The target was a Calx-beta domain-containing protein from Flavobacteriaceae.

Target sequence: MRKTYRYRDLDFPVDDATEVKLTVEFLSDGGIAETLIYRSIGNNPKISDSGTELIGTGAELRGKITICITEATNSNLNEDEIRVRYLLNDTLMVEHHNLKSEEINPTIILFLKFPMP

Starting minibinder: SEEELRRAIQSFQDQMLRLLLSTSRDRKERLGLTNSKLTEAILRRLFREQAAEAVAAAPPDATRRELEHRVIDVFNALFEAMVEQSARELAERQ

The predicted pose of the binder on its target:
């Protein structure tokens, strides 16, 4: 039903003690987005539309994979696309873009890893 | 070493399964689907079987990244199946 857009091989090198914050920037004015952040251990933070969540330290995240899943839509008749940006500590990781003609209700999945610098 | 690679891929499979089950749990809770037929036990069995098969089918010189991609493909297929099943169950309630 919904088309799923997947982004693999997203490495964010980070020191053990450094806190990692995920920022989602939902750039579609007439839409909604909900992002769930799945860690191997711990709770699953949620971001509505745009926002920033602390997802852990380098030590907590290392050796594990983190999955970020966004379900979005844009019902604004004056917009023809859905755009979402994902940043880790102000570093742009993904700039997602799809046409509404391709999918008006996209699911976007990021597979994140946190290696040593 | 071959043993280190095998352990790393097994650990990766375990992590991906845990994440798949977490997504299933969250989706069922959000949609109010307490009696879904696609249970965690079924997802666990399917994931373990399909991930092991995908890894075993890899060429003998497959890299760790290539093996991880095969496991991710299994995660993606089962995620889509879970989404489709939950949509069918929601429609049947209405």
């Amino acid at each position: 039903m919904r088309k799923t857009y997947r982004y693999r091989d997203l490495d964010f090198p980070v020191d053990d003690a450094t806190e990692v914050k995920l920022t989602v920037e939902f750039l579609s004015d007439g839409g909604i987005a909900e992002t769930l952040i799945y860690r191997s251990i711990g709770n699953n933070p949620k971001i509505s539309d745009s926002g920033t969540e602390l997802i852990g330290t380098g030590a907590e995240l290392r050796g594990k994979i983190t999955i970020c899943i966004t379900e979005a839509t844009n019902s604004n008749l004056n917009e023809d696309e859905i755009r979402v940006r994902y940043l880790l500590n102000d570093t742009l990781m993904v700039e997602h873009h799809n046409l509404k003609s391709e999918e008006i209700n996209p699911t976007i999945i990021l597979f994140l890893k946190f290696p040593m610098p | 070493s071959e043993e280190e690679l095998r352990r790393a891929i097994q650990s990766f499979q375990d992590q991906m399964l845990r994440l798949l089950l977490s997504t299933s749990r969250d989706r069922k809770e959000r949609l109010g689907l307490t009696n879904s037929k696609l249970t965690e036990a079924i997802l666990r069995r399917l994931f373990r079987e399909q991930a092991a098969e995908a890894v075993a089918a890899a060429p003998p010189d497959a890299t760790r990244r290539e093996l991880e991609h095969r496991v991710i493909d299994v995660f993606n297929a089962l995620f889509e199946a879970m989404v489709e099943q939950s949509a069918r169950e929601l429609a049947e309630r209405q």

Every structure and effect on binding below came from computational prediction rather than measurement.

## Gln15Arg, Asp26Pro and Phe75Met

In the binder's first helix, Gln15 hydrogen-bonded to the backbone of target Gly63 and Ile65, and Asp26 to target Tyr38. In the third helix, Phe75 lay against target Ile67 and Phe111. Together, the three mutations were predicted to strongly disfavor binding. The variant could not be placed reliably on the target. Proline may have distorted the helix, but no single mutation could be blamed.

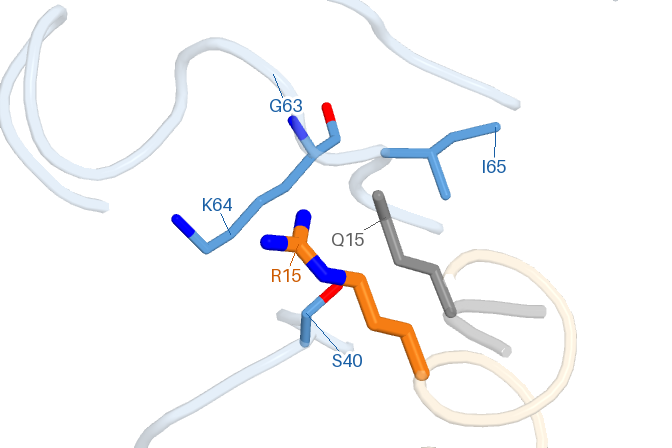
Gln15Arg overlaid on the earlier pose near target Gly63, Lys64 and Ile65, with the old side chain gray, the new one orange and target residues blue. Dashes in these pictures mark polar contacts in a single prediction; the text follows the consensus of the predictions, so the two can differ.

## Phe79Leu

Binder Phe79, in the third helix, rested on target Ile69, Thr107 and Ile109. With leucine, predicted affinity sank far below that of the starting design, and no dependable pose emerged. Leucine is hydrophobic too, but was probably too small to cover this patch of strand surface.

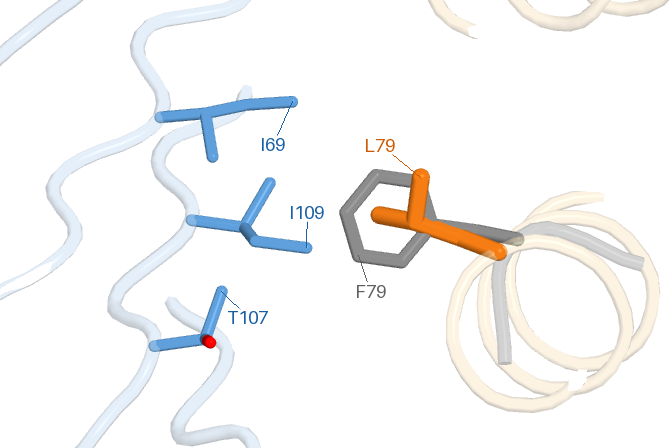
Phe79Leu with target Ile69, Thr107 and Ile109.

## Arg27Tyr

Arg27, in the binder's first helix, formed a salt bridge with target Glu71. Modelled binding with Arg27Tyr worsened sharply. The binder's position became uncertain, suggesting that a neutral ring could not stand in for the charge pair.

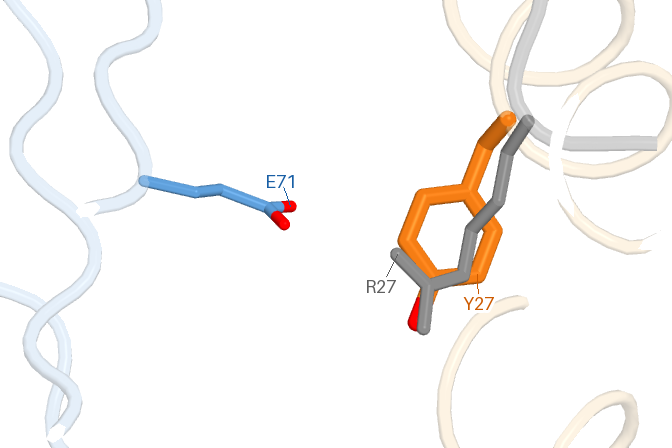
Arg27Tyr with target Glu71.

## Gln15Val

Besides bonding to the backbone of the target's Gly63–Ile65 loop, binder Gln15 touched target Lys64. Gln15Val was predicted to be highly detrimental relative to the starting design. No trustworthy complex resulted, plausibly because valine's side chain cannot form hydrogen bonds.

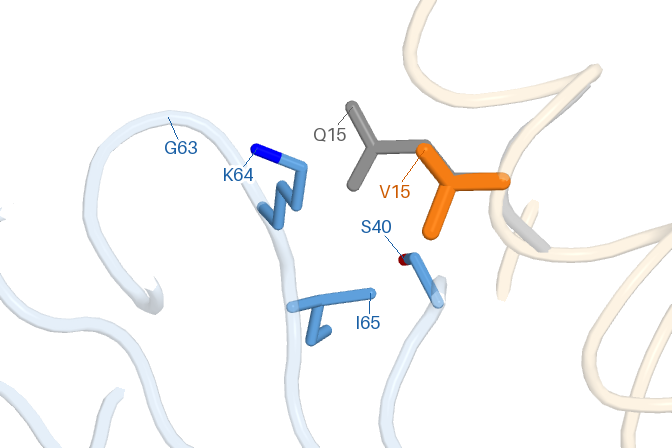
Gln15Val overlaid on the earlier pose near target Gly63, Lys64 and Ile65.

## Gln15Ile

The same loop-binding glutamine was replaced with isoleucine, one carbon larger than valine. This mutation was computed to strongly disfavor binding, again leaving the pose unresolved. Extra hydrophobic bulk apparently did not make up for the missing amide.

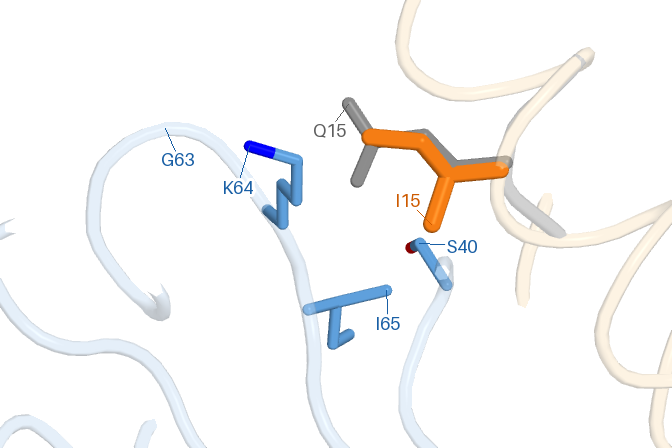
Gln15Ile overlaid on the earlier pose near target Gly63, Lys64 and Ile65.

## Glu2Arg

Glu2, at the start of the binder's first helix, had no consistent contact with the target. The Glu2Arg variant's predicted affinity stayed about level with the starting design. Arginine made no lasting contact either, so the charge reversal was probably too remote to matter. Binder Met16 and Ile72 lost touch with target Ile67 and Arg8, respectively, at no evident cost. The mutation was not kept.

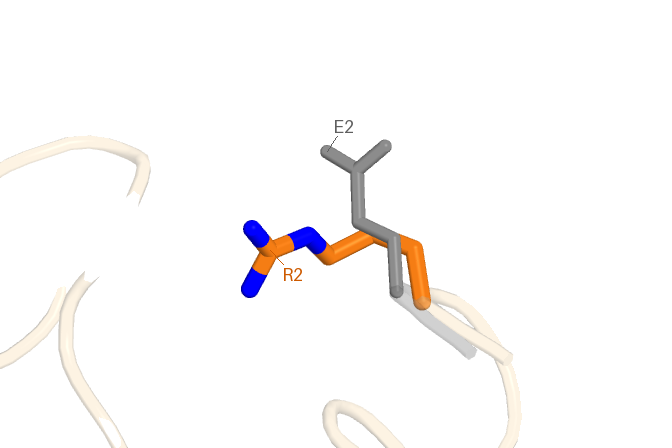
Glu2Arg, with no target residue near enough to draw.

## Gln15Asn

Gln15Asn shortened the binder side chain that bonded to target Gly63 and Ile65, while retaining its amide. Predicted binding held. Asparagine kept the Ile65 backbone bond and the Lys64 contact, and bonded to target Ser40 instead of Gly63. Set beside valine and isoleucine, this suggested that the position needed a hydrogen-bonding group more than a particular length. The starting design remained the best so far.

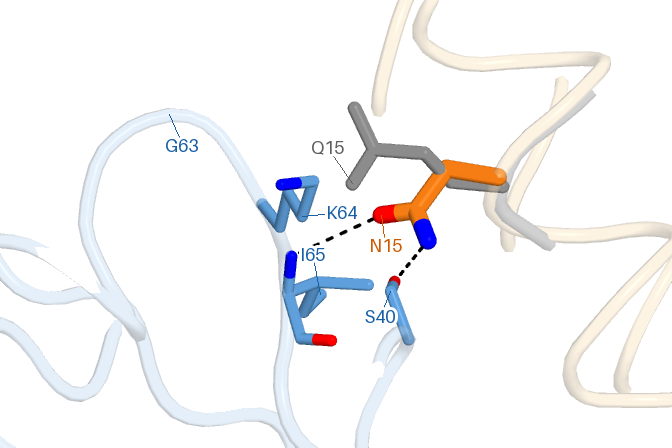
Gln15Asn with target Ser40, Gly63, Lys64 and Ile65.

## His69Asn

His69, in the binder's third helix, touched target loop residues Arg8 and Asp9 and hydrogen-bonded to the latter. His69Asn was predicted to be beneficial and was carried forward. Asparagine preserved the Asp9 bond and the Arg8 contact. The smaller amide may have fitted this charged loop more comfortably, though the contacts, including small shifts elsewhere, did not clearly explain the gain.

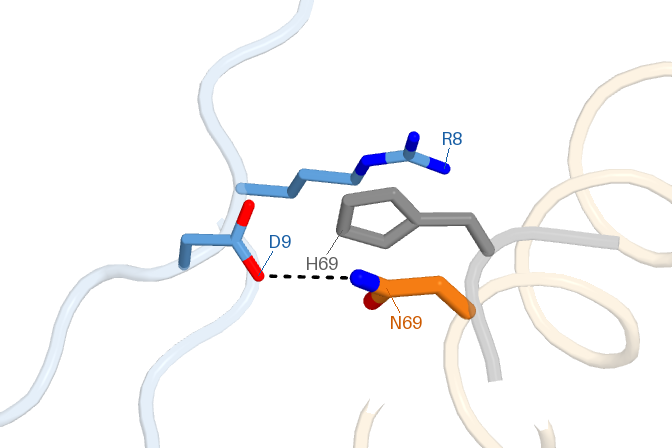
His69Asn with target Arg8 and Asp9.

## Asp26Pro, Asp73Asn and Phe79Met

Binder Asp26 hydrogen-bonded to target Tyr38, Asp73 paired with target Arg8, and Phe79 covered the patch around target Ile69 and Ile109. The combined mutations were predicted to strongly disfavor binding compared with the best design so far. No credible pose was found. A proline within a helix, a lost charge and a lost aromatic ring were all possible causes.

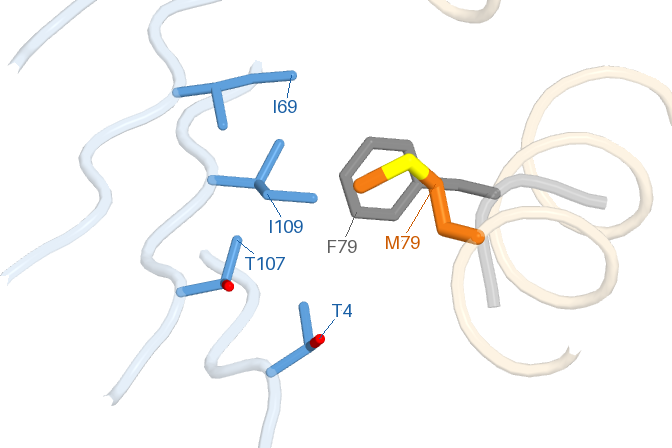
Phe79Met with target Thr4, Ile69, Thr107 and Ile109.

## Glu84Met

Glu84, late in the binder's third helix, touched target Met1. The Glu84Met variant's computed affinity fell far below the best design so far. Methionine lay against target Thr4 and Arg6, and the whole binder shifted: Gln15 lost target Lys64 and Ile65, and Leu19 lost target Ile67. The new hydrophobic side chain may have encouraged a different, poorer docking arrangement.

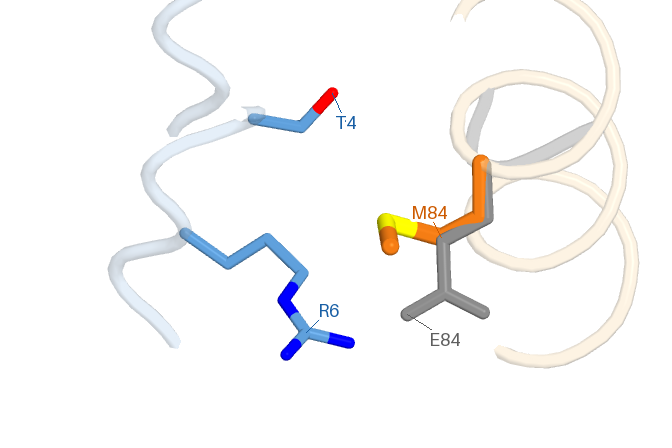
Glu84Met near target Thr4 and Arg6, with the old binder overlaid on the new pose.

## Met16Glu

Met16, in the binder's first helix, sat against target Ile65 and Ile67. Predicted binding with Met16Glu worsened greatly, and the binder had no well-defined placement. Burying a carboxylate against these isoleucines would likely cost hydration with no compensating bond.

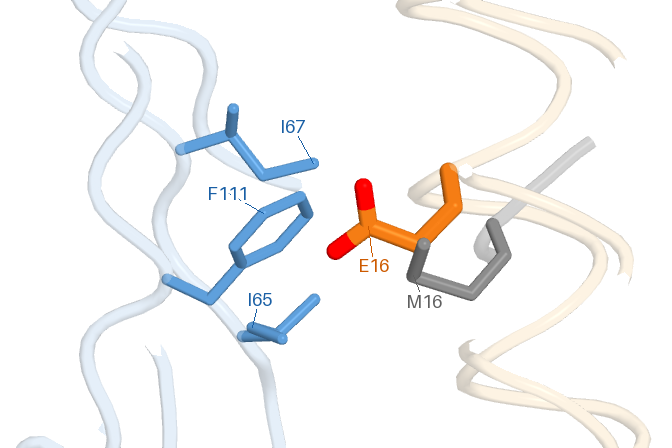
Met16Glu overlaid on the earlier pose near target Ile65, Ile67 and Phe111.

## Leu19Asn

One helical turn further along, binder Leu19 contacted target Tyr38 and Ile67. Leu19Asn was expected to be detrimental relative to the best design so far, though less drastically than Met16Glu. Asparagine reached both residues, but its polar amide probably matched their nonpolar surfaces less well.

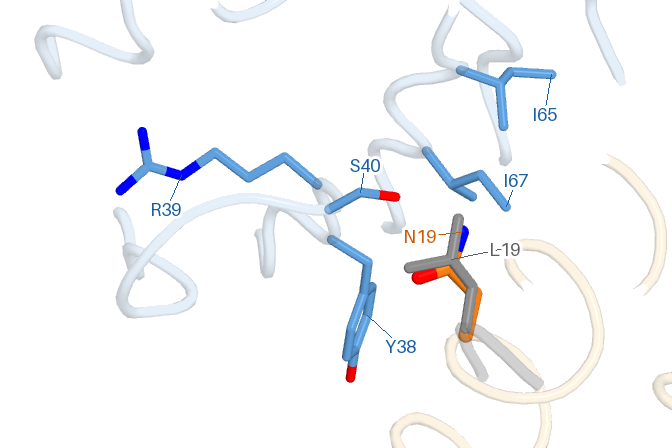
Leu19Asn with nearby target residues, including Tyr38 and Ile67.

## Asn76Ala

Asn76, in the binder's third helix, hydrogen-bonded to target Arg6 and touched target Phe111. Asn76Ala was predicted to favor binding and joined His69Asn in the best design so far. Alanine still touched Arg6, which gained a salt bridge to binder Asp73. Removing a polar group from beside Phe111, or using a better helix former, may have outweighed the lost hydrogen bond.

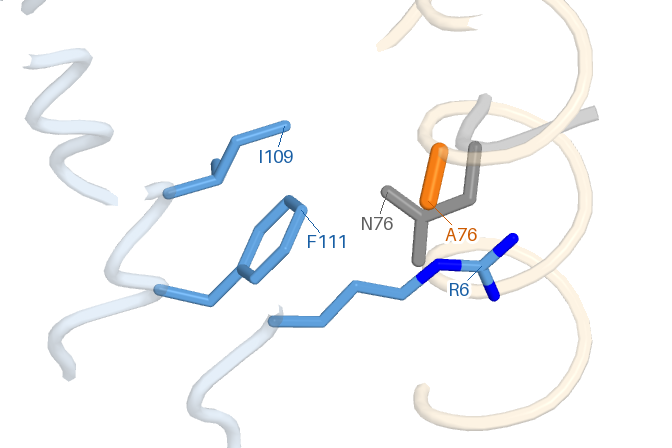
Asn76Ala with target Arg6, Ile109 and Phe111.

## Ser22Tyr, Arg65Met and Asp73Asn

Binder Ser22 touched target Tyr38. In the third helix, Arg65 formed salt bridges with target Asp9 and Asp11, and Asp73 with target Arg6 and Arg8. The triple variant's predicted affinity dropped far below the best design so far. The new tyrosine only grazed target Tyr38 and Arg39, methionine only brushed Asp9, and asparagine hydrogen-bonded to Arg8. Losing the charge pairs may have hurt, but their effect could not be separated from that of the bulky tyrosine.

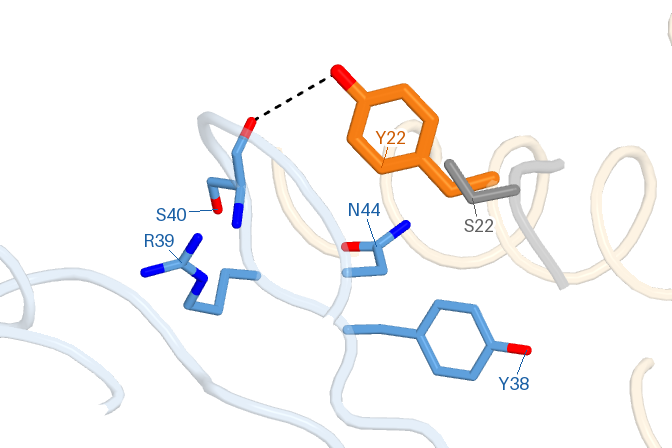
Ser22Tyr with target Tyr38, Arg39, Ser40 and Asn44.

## Ser22Glu, Thr23Ile and Ala87Glu

Binder Ser22 and Thr23 both lay against target Tyr38, while Ala87, late in the third helix, had no regular partner. Modelled binding with the three mutations improved, and all were kept. Glu22 and Ile23 still touched Tyr38, with Glu22 adding a hydrogen bond to target Asn44 and Ile23 reaching target Ile69. Glu87 met target Arg2. Each suited its new neighbor chemically, but the gain could be credited only to the set.

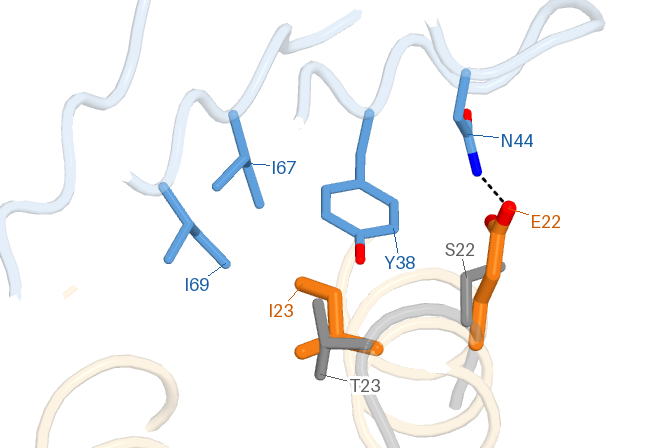
Thr23Ile and Ser22Glu with target Tyr38, Asn44, Ile67 and Ile69.

## Ile23Phe

The binder's newly introduced Ile23 spanned target Tyr38 and Ile69. Ile23Phe was predicted to be detrimental relative to the best design so far. The ring touched the same residues, while binder Arg27 came close to the like-charged target Arg2. The extra bulk may have nudged the helix into a less favorable fit.

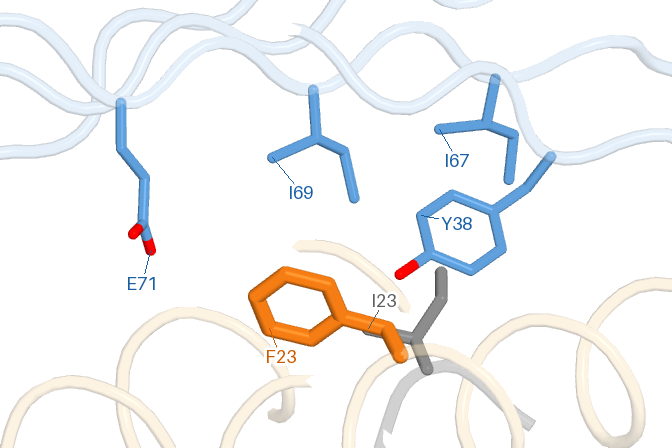
Ile23Phe with target Tyr38, Ile67, Ile69 and Glu71.

## Asp73Gly

Binder Asp73 formed salt bridges with target Arg6 and Arg8. Asp73Gly had a roughly neutral predicted influence on binding and was not adopted. Glycine made only marginal contact with Arg6, and binder Asn69 and Ile72 also lost interactions with Arg8. These salt bridges therefore seemed dispensable, perhaps because water competed for them. Asp73Asn was thus unlikely to explain the earlier losses by itself.

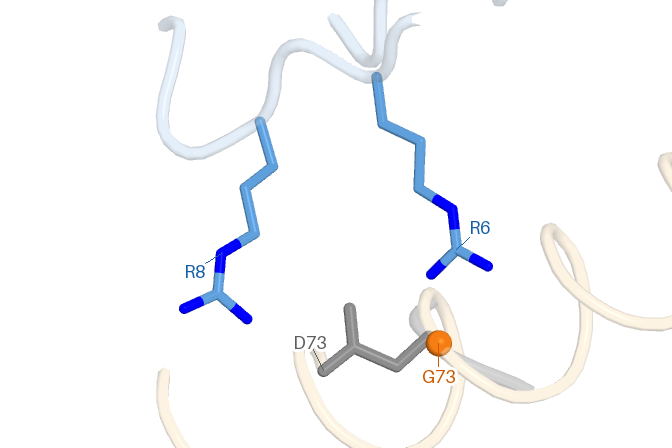
Asp73Gly with target Arg6 and Arg8.

## What the predictions favored

The best design overall carried Ser22Glu, Thr23Ile, His69Asn, Asn76Ala and Ala87Glu. Its predicted binding was far better than the start's, and its interface was modelled with confidence.

Final sequence: SEEELRRAIQSFQDQMLRLLLEISRDRKERLGLTNSKLTEAILRRLFREQAAEAVAAAPPDATRRELENRVIDVFAALFEAMVEQSERELAERQ

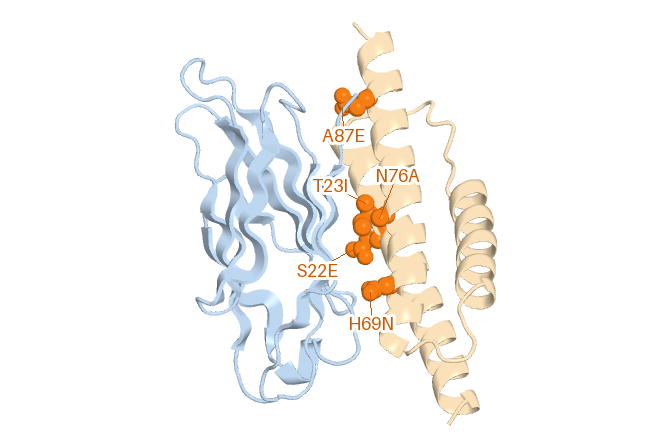
The final complex, with the target pale blue, the binder pale orange and side chains that differ from the start as orange spheres.

The predictions favored a hydrophobic center, with the binder's first and third helices covering target Tyr38, Ile65, Ile67, Ile69, Ile109 and Phe111. Binder Met16 and Leu19 did better than charged or polar replacements. Size also mattered: phenylalanine beat leucine at binder position 79, isoleucine beat phenylalanine at 23, and alanine beat asparagine at 76. Binder Phe12, Ile72 and Phe75 lay in this center too, but were never changed alone.

Around it, the predictions favored an amide at binder position 15 for the backbone of target Ile65, arginine at 27 opposite target Glu71, and asparagine at 69 beside target Asp9. Glutamates at binder 22 and 87 and arginine at 65 had support only from combined mutations, while the charge at 73 appeared optional. The changes to avoid were polar groups in the center, nonpolar side chains at binder 15, methionine at 84 and, on general grounds, proline within a contacting helix.